The starting design is an antibody Fv set against an RNA pyrophosphohydrolase from the Terrabacteria group. All structures and outcomes described here are model predictions, and none comes from an experiment.

Target sequence: MTVRSSVQALILRERHVLVVVKRDAQGELYVLPGGGQEFGETLEQAVARECREEIGARVRVEGLLTVREFISGHHPTSSEPPGVHVVNHVFACTLLEEPRPGHAGDPDQEGVRWLPLEALPRLRFFPRRLAELLARGLEIPSYLGDVN

Starting design: VH: EVQLQESGPSLVKPSQTLSLTCSVTGDSVTNKYWSWIRKFPGNKLEYMGYIYDDGNTSYHPSLKSRISITRDTSKNQYYLQLNSVTTEDTATYYCASLQDGVWGAGTTVTVSS VL: DIVLTQSPATLSVTPGDSVSLSCRASQSVIILLHWYQQKSHESPRLLIKYASDLMSGIPSRFSGSGSGTDFTLSINSVETEDFGMYFCQQFVSPYITFGGGTKLEIK

Folding the sequences together gives this model.
């Protein structure tokens, strides 16, 4: 069992956030674009790579916003398997081009969506603490803790 | 609680600029998103745009070349300016907080020679 | 733009009847759909947020359901004060749109 480093991109436009649509047993859920840091890359390189892979767009990385952890055993309502521990680094990013809405050749099949910030607490957006902060326009602490 | 009231002319000539004021009480214009919506004869509602809590604006693309929404935080008011009106702009104009679902009473504006 | 299609355009009922009003979106709005009532000579009144969340002060005979593209406003046992226009509104897009409305009128 290992602690993994990951990154996510916070991309805001017109009081909307860009999300990736995922599914679990409870239906659709929404997360920031991102994924694991690979050996040999910096966190900024990782978030730029994940944006190209997940949303099909280049981004300018503006800076680190916050760090949070996710320890799956501490969140019994999570659909993640046991033994997951991630240190997640959230970066402010700006789109350099329009995101691609789906997989190559299959427009609108899965998802990249814009969601209004005020609705995030009512939607299955994760992490939940970030949904509340964004919806209320509150300052985001530099460390969010172990949050689902 | 939040209340909104529109004011402005009821008659505007074609090619002129329509200017309306929304007076807000019960909350600050810097706390919410504030919108302008109009209702055409025949009951069709059209969102025109809004001004965000930070003062930035978003406009419907069909109006973007001739609409302006501004605010005055000291008077707790926000404004609609619609340039180059035609008879097709005849409508009842509402200011609203769509977040709260609160609308003003509406003001009917006729565009006619 | 996301087109919202409301049906029926007019619904004639007797007080005491139960009714359902439909709103269909041209693409998914998830649950980001609101319902308004507008009576003659009044401003719109928000009844339901997020497809199903009844606003404070709205009678419990009103309810909303649906997600994605198909939404329903239900009124159990219509009262005389309920007659008027009903609109749906989506806000998943920054370019907010409204349905064409359903007129609820006395038979």
């Amino acid at each position: 069992m290992t602690v993994r480093s990951s990154v996510q991109a916070l991309i805001l436009r017109e009081r909307h956030v860009l999300v990736v649509v995922k599914r679990d047993a409870q239906g659709e859920l929404y997360v920031l674009p991102g994924g694991g840091q690979e050996f040999g890359e910096t966190l900024e390189q990782a978030v730029a790579r994940e944006c190209r892979e997940e949303i099909g767009a280049r981004v300018r990385v503006e800076g680190l916003l916050t760090v949070r952890e996710f320890i799956s055993g501490h969140h019994p309502t999570s659909s993640e398997p046991p033994g997951v521990h991630v240190v997640n680094h959230v970066f402010a990013c700006t789109l350099l081009e329009e995101p691609r809405p789906g997989h190559a050749g299959d427009p609108d099949q899965e998802g990249v969506r814009w969601l209004p910030l005020e609705a995030l607490p009512r939607l299955r957006f994760f992490p939940r603490r970030l949904a509340e902060l964004l919806a209320r326009g509150l300052e985001i602490p530099s460390y969010l803790g172990d949050v689902n | 609680e939040v209340q909104l009231q529109e004011s402005g002319p009821s008659l505007v000539k074609p090619s002129q600029t329509l200017s309306l004021t929304c007076s807000v009480t019960g909350d600050s214009v810097t706390n919410k998103y504030w919108s302008w919506i109009r209702k055409f004869p025949g009951n069709k509602l059209e969102y025109m745009g809004y001004i965000y809590d930070d003062g930035n604006t978003s406009y419907h693309p069909s109006l973007k070349s001739r609409i302006s929404i501004t605010r005055d935080t000291s008077k707790n008011q926000y404004y609609l300016q619609l340039n180059s009106v035609t008879t097709e702009d005849t409508a009842t104009y509402y200011c609203a907080s769509l977040q709260d679902g609160v609308w003003g009473a509406g003001t009917t504006v006729t565009v006619s020679s | 733009d996301i087109v919202l299609t409301q049906s029926p355009a007019t619904l004639s009922v007797t007080p005491g009847d139960s009714v359902s009003l439909s709103c269909r979106a041209s693409q998914s709005v998830i649950i980001l759909l609101h319902w308004y009532q507008q009576k003659s000579h009044e401003s719109p009144r928000l009844l339901i947020k997020y497809a199903s969340d009844l606003m404070s002060g709205i009678p419990s005979r009103f309810s909303g359901s649906g997600s994605g593209t198909d939404f329903t406003l239900s009124i159990n046992s219509v009262e005389t004060e309920d007659f008027g226009m009903y609109f749906c509104q989506q806000f998943v897009s920054p370019y907010i749109t409204f349905g064409g409305g359903t007129k609820l009128e006395i038979k």

Binder residues carry H: for the heavy chain or L: for the light, numbered sequentially along each chain; unprefixed residues belong to the target.

The heavy chain meets a target loop. H:Tyr33 lies against Arg15, H:Tyr52 covers Glu14 and Arg15 while hydrogen bonding to the Glu14 backbone, and H:Asp53 and H:Asp54 form salt bridges with Arg15. H:Gln99 hydrogen bonds to Glu118 on a nearby helix.

The light chain spreads over that helix and the adjoining strands. L:Ile31, L:Leu32, L:Tyr50 and L:Phe91 together cover Pro116, Glu118, Ala119, Arg122 and Leu123, and L:Asp53 pairs with Arg122. L:Ser28 and L:Ile30 meet Arg113, while L:Val92 and L:Pro94 meet His16. Each new design is compared with the template, meaning the best design so far.

L:Asp53Tyr is predicted to diminish binding sharply. In the template, this CDR-L2 aspartate forms a salt bridge with Arg122. With tyrosine there, the model cannot place the antibody reliably, so there are no new contacts to inspect. Losing the negative charge opposite the arginine is a plausible cause.

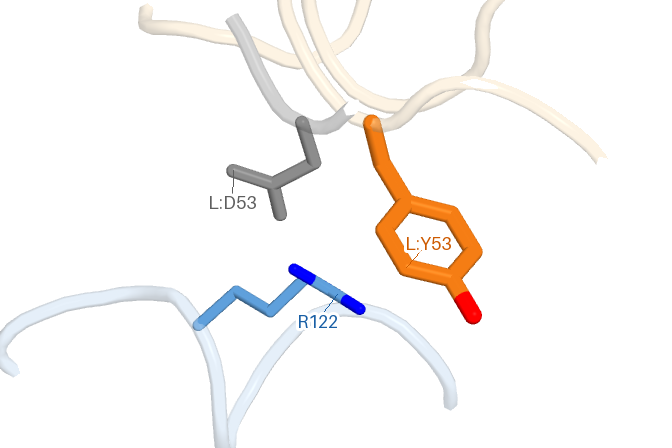
L:Asp53Tyr beside target Arg122, with the old side chain in gray, the new one in orange and the target in blue. Throughout, dashed lines are the polar contacts of just the one model drawn; the discussion ignores those that don't recur across predictions.

L:Asp53Ser brings a large predicted loss, again without a dependable pose. Serine is small and polar, so the bulk of tyrosine is unlikely to be the whole story. What the two replacements share is that neither can form the salt bridge with Arg122.

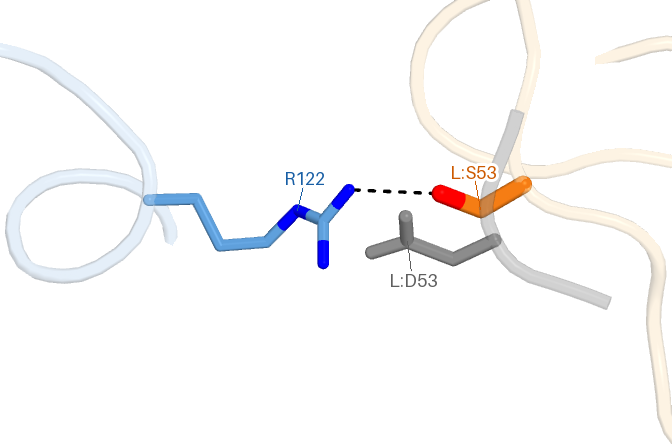
L:Asp53Ser and target Arg122.

In CDR-L3, L:Val92Asn is predicted to be very damaging. Valine hydrogen bonds to His16 through its backbone, which asparagine could in principle do too, yet the placement of the antibody becomes uncertain. That contact does not explain the result, though a small polar amide may fill this spot poorly.

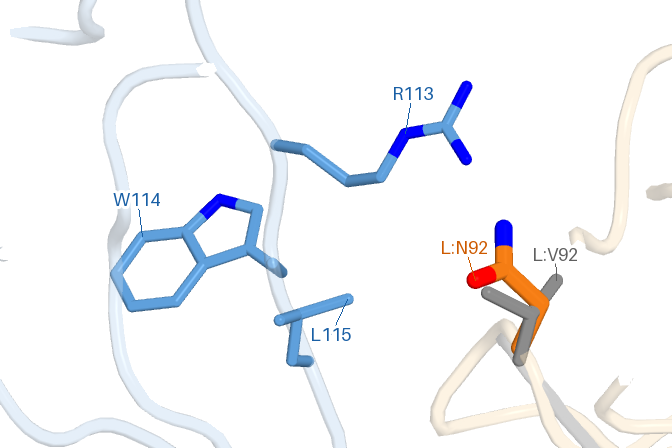
L:Val92Asn with target Arg113, Trp114 and Leu115.

H:Ser58Tyr is predicted to boost binding. The CDR-H2 serine only grazes Glu14, and the tyrosine makes no consistent contact with the target in this model. The visible change is elsewhere: H:Tyr33 now lies against Glu118 and hydrogen bonds to it. The benefit may therefore be indirect, through a small adjustment in how the heavy chain sits. This design becomes the template.

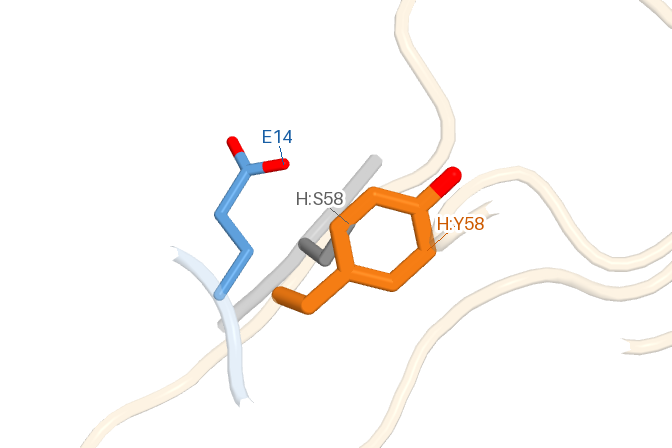
H:Ser58Tyr near target Glu14.

With L:Tyr50Arg, the predicted loss is severe. The CDR-L2 tyrosine rests against Ala119 and Arg122 on the helix, whereas the arginine variant finds no reliable position. An aromatic ring can cover both a small alanine and the long stem of an arginine. The mutation probably gives up that fit while putting a positive charge next to Arg122.

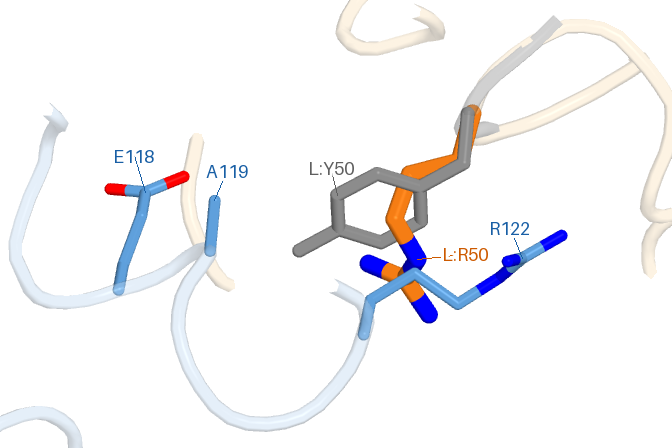
L:Tyr50Arg laid onto the earlier design's pose, with target Glu118, Ala119 and Arg122.

L:Val92His yields a predicted gain. The backbone hydrogen bond to His16 survives, and the histidine also leans against Arg113 and hydrogen bonds to it. Since asparagine fares badly here, polarity alone seems insufficient; the imidazole ring may supply the reach and flat surface needed to engage the arginine. L:His92 joins H:Tyr58 in the template.

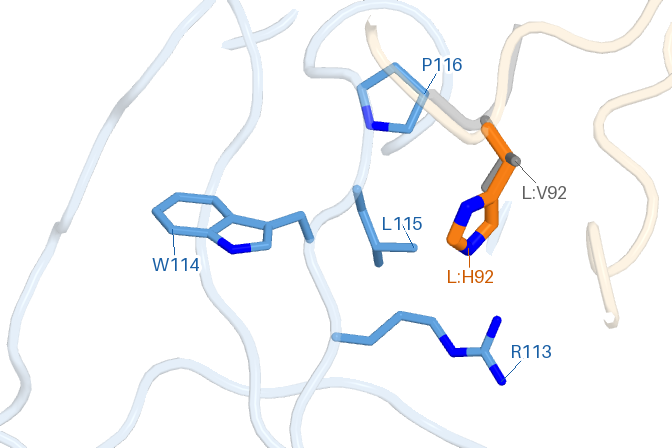
L:Val92His with target Arg113, Trp114, Leu115 and Pro116.

L:Ile30Arg is predicted to diminish binding greatly. The CDR-L1 isoleucine offers a nonpolar surface to Arg113, and after the swap the model settles on no trustworthy arrangement. A likely explanation is that a long, positively charged side chain is a poor neighbor for the target's own arginine.

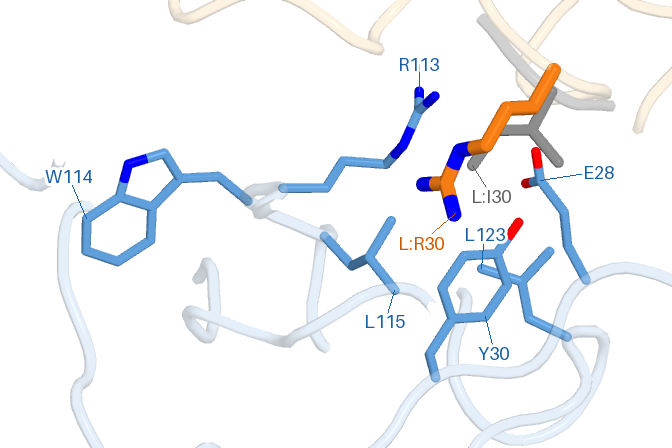
L:Ile30Arg laid onto the earlier design's pose, among target Glu28, Tyr30, Arg113, Trp114, Leu115 and Leu123.

The combination H:Tyr33Lys/L:Ile30His/L:Tyr50Gln is predicted to be damaging, and the antibody adopts a different pose. H:Tyr33 had touched Arg15 and Glu118; the lysine instead hydrogen bonds to the backbones of Ser72, His75, Ser78 and Glu80 and lies against Pro76. L:His30 leaves Arg113 for Pro121, Arg128 and the Leu123 backbone, while L:Gln50 has no lasting contact to replace those with Ala119 and Arg122. The new hydrogen bonds apparently fail to make up for the original fit, but the blame cannot be assigned to any one mutation.

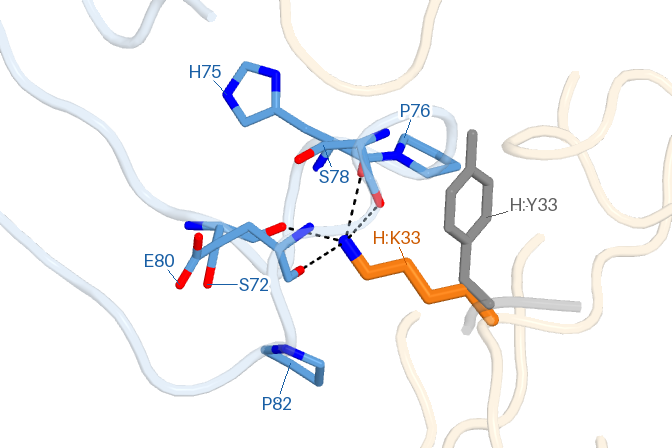
H:Tyr33Lys with the old binder laid onto the new pose, showing target Ser72, His75, Pro76, Ser78, Glu80 and Pro82.

A large predicted loss follows H:Tyr52Asn. The CDR-H2 tyrosine covers Glu14 and Arg15, and the shorter asparagine keeps hold of neither. Farther away, H:Tyr33 loses its hydrogen bond to Glu118 and L:Leu32 slips off Ala119, although H:Gln99 regains its bond to Glu118. The ring seems to steady the wider interface as well as its own patch.

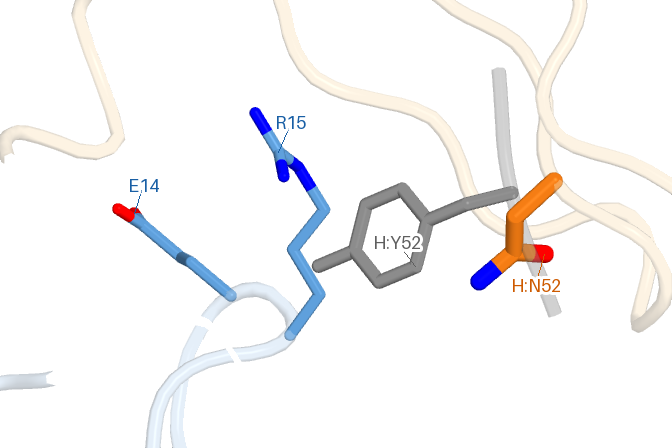
H:Tyr52Asn beside target Glu14 and Arg15.

L:Tyr95Arg is predicted to be advantageous. Neither the old nor the new side chain at this CDR-L3 position makes regular contact with the target, so the contacts leave the gain unexplained. An effect on loop shape or overall charge is possible. The template takes on L:Arg95.

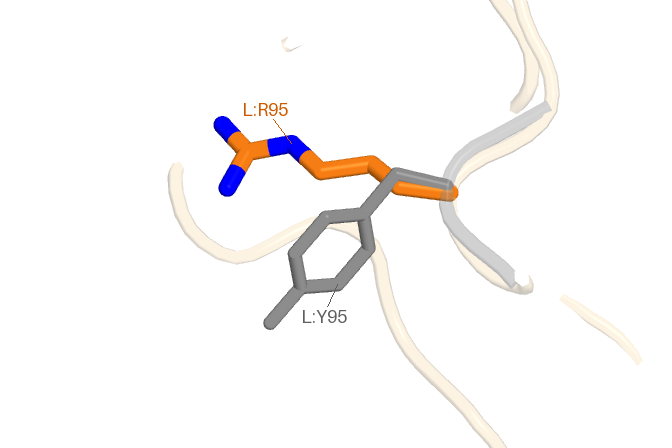
L:Tyr95Arg, with no target residue close enough to be drawn.

Reverting with H:Tyr58Ser is predicted to diminish binding. In the current template the tyrosine does rest against Glu14, which serine scarcely reaches, and the reversion also costs H:Asp53 its salt bridge with Arg15. This agrees with the earlier comparison and suggests that a longer side chain helps seat CDR-H2 against the target loop.

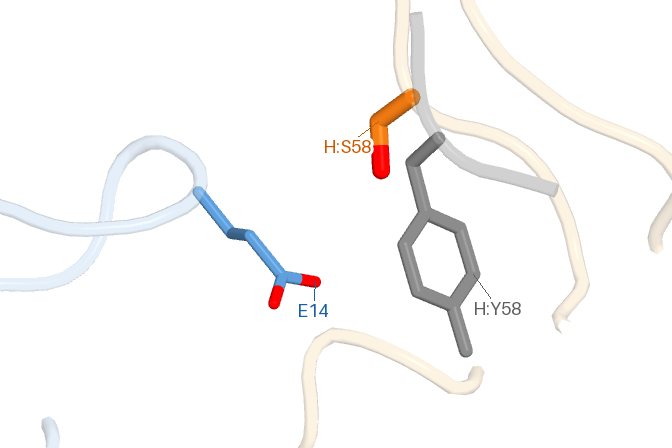
H:Tyr58Ser near target Glu14.

L:Asp53Tyr, now made in the updated template, gives a steep predicted loss. This time there is a pose to read: the salt bridge is gone, the tyrosine only brushes Arg122, and L:Ile31 loses contact with that arginine too. The aspartate may hold Arg122 where the isoleucine can lie against it.

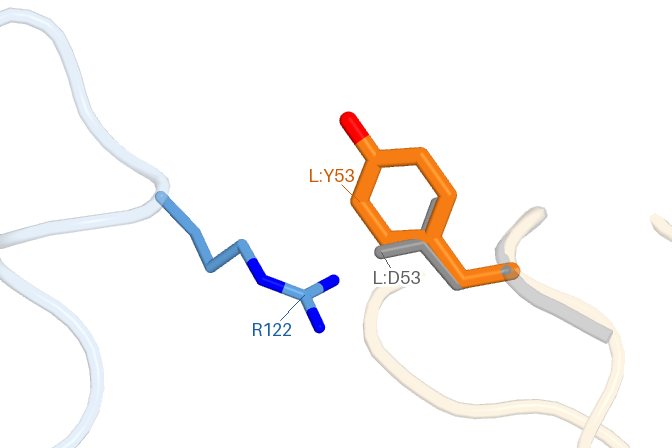
L:Asp53Tyr in the updated template, with target Arg122.

In CDR-H3, H:Gln99His is predicted to be damaging. Glutamine lies against Glu118 in the template, and histidine does the same, so the contacts offer no clear explanation. The flexible amide may simply suit the space better than a rigid ring.

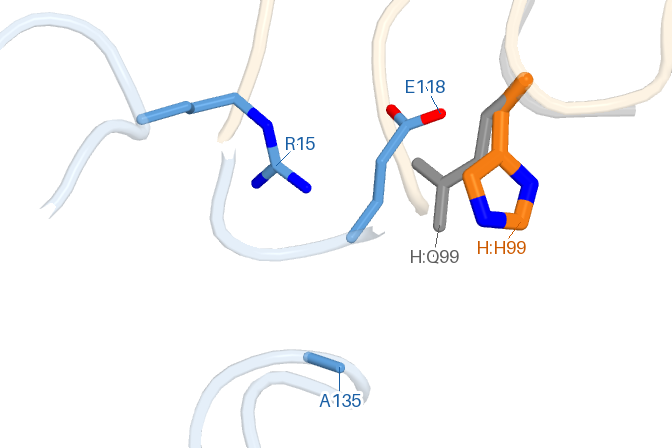
H:Gln99His with target Arg15, Glu118 and Ala135.

L:Pro94Tyr is predicted to diminish binding substantially. The proline sits against both Glu14 and His16, while the tyrosine keeps only Glu14 despite its greater size. Proline also restricts the backbone, so the mutation may remove both a snug fit against His16 and a constraint on the shape of CDR-L3.

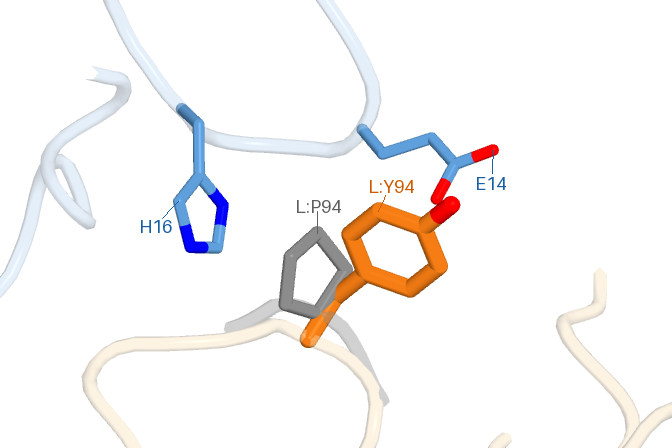
L:Pro94Tyr beside target Glu14 and His16.

For L:Asp53Gln, the prediction is a heavy loss. Glutamine hydrogen bonds to Arg122, and H:Tyr52 picks up a bond to the Glu14 backbone, but the salt bridge disappears and L:Ile31 again parts from Arg122. Together with tyrosine and serine, this suggests that the position needs a negative charge and that a neutral hydrogen bond is a poor substitute.

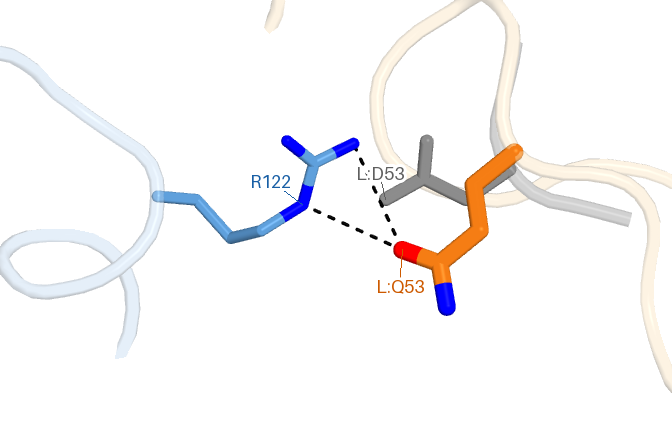
L:Asp53Gln and target Arg122.

H:Asp53Asn/H:Tyr58Asn/L:Met55Glu is predicted to boost binding. H:Asn53 gives up the salt bridge with Arg15 and only skims Gly137. H:Asn58 hydrogen bonds to Glu14, where tyrosine had rested against it, and L:Glu55, like the methionine before it, has no persistent target contact. An amide is a sensible partner for a carboxylate, but no mutation here can be credited individually. The heavy chain's Asp53 salt bridge is evidently dispensable in this combination, and all three mutations enter the template.

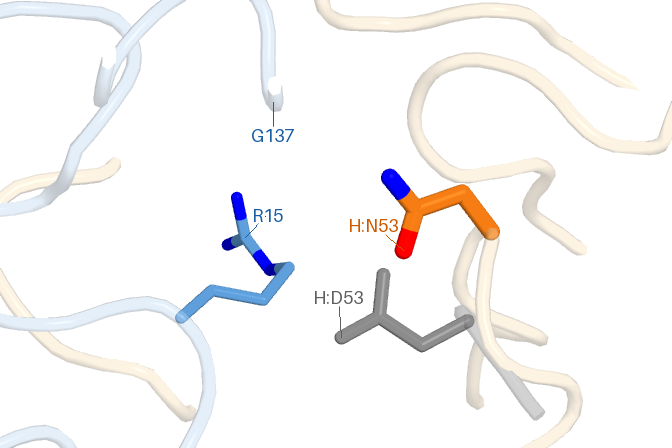
H:Asp53Asn with target Arg15 and Gly137.

H:Gln99Lys produces a predicted loss. Lysine might seem a natural partner for Glu118, but it forms no stable target contact, whereas glutamine lies against that residue. L:Ile30 gains contact with target Tyr30, while L:His92 no longer leans on Arg113. As with histidine, glutamine appears to fit better, and a nearby opposite charge does not guarantee a salt bridge.

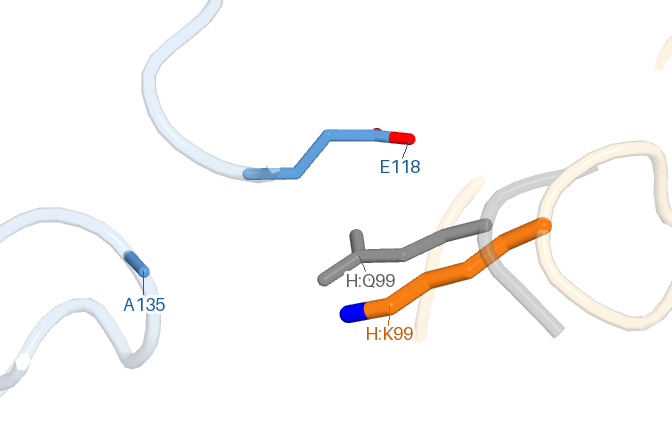
H:Gln99Lys near target Glu118 and Ala135.

The best design overall is the template carrying H:Asp53Asn/H:Ser58Asn/L:Met55Glu/L:Val92His/L:Tyr95Arg relative to the start. It shows a large predicted gain over the starting design, and its interface is modelled with confidence.

Final design: VH: EVQLQESGPSLVKPSQTLSLTCSVTGDSVTNKYWSWIRKFPGNKLEYMGYIYNDGNTNYHPSLKSRISITRDTSKNQYYLQLNSVTTEDTATYYCASLQDGVWGAGTTVTVSS VL: DIVLTQSPATLSVTPGDSVSLSCRASQSVIILLHWYQQKSHESPRLLIKYASDLESGIPSRFSGSGSGTDFTLSINSVETEDFGMYFCQQFHSPRITFGGGTKLEIK

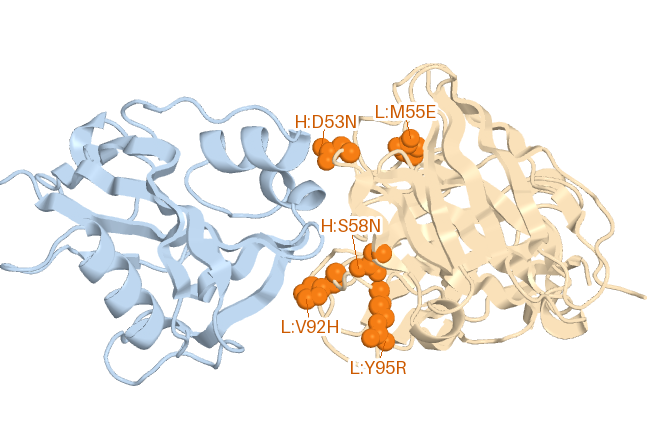
The whole final complex, with the target in pale blue, the binder in pale orange and side chains that differ from the start as orange spheres.

On this target's helix, the predictions favor a negative charge at L:53 opposite Arg122, with aromatic and nonpolar side chains beside it. L:Tyr50 covers Ala119 and Arg122, while L:Ile31, L:Leu32 and L:Phe91 extend the cover over Pro116, Glu118 and Leu123, although those three were never varied. Glu118 is met by neutral partners, H:Tyr33 and H:Gln99.

Along the strands, the predictions favor isoleucine at L:30 and histidine at L:92 against Arg113, with proline at L:94 against His16. At the Glu14 and Arg15 loop, they favor an aromatic ring at H:52, joined by H:Tyr50 in the final model. Position H:58 does best with a side chain that can reach Glu14, either tyrosine or, alongside its companion mutations, asparagine. L:Arg95 is favored for reasons the contacts do not reveal.

The changes to avoid, by these predictions, are neutralizing L:Asp53, placing arginine at L:30 or L:50 beside the target's own arginines, putting asparagine at H:52 or L:92, trading L:Pro94 for tyrosine, and replacing H:Gln99 with histidine or lysine.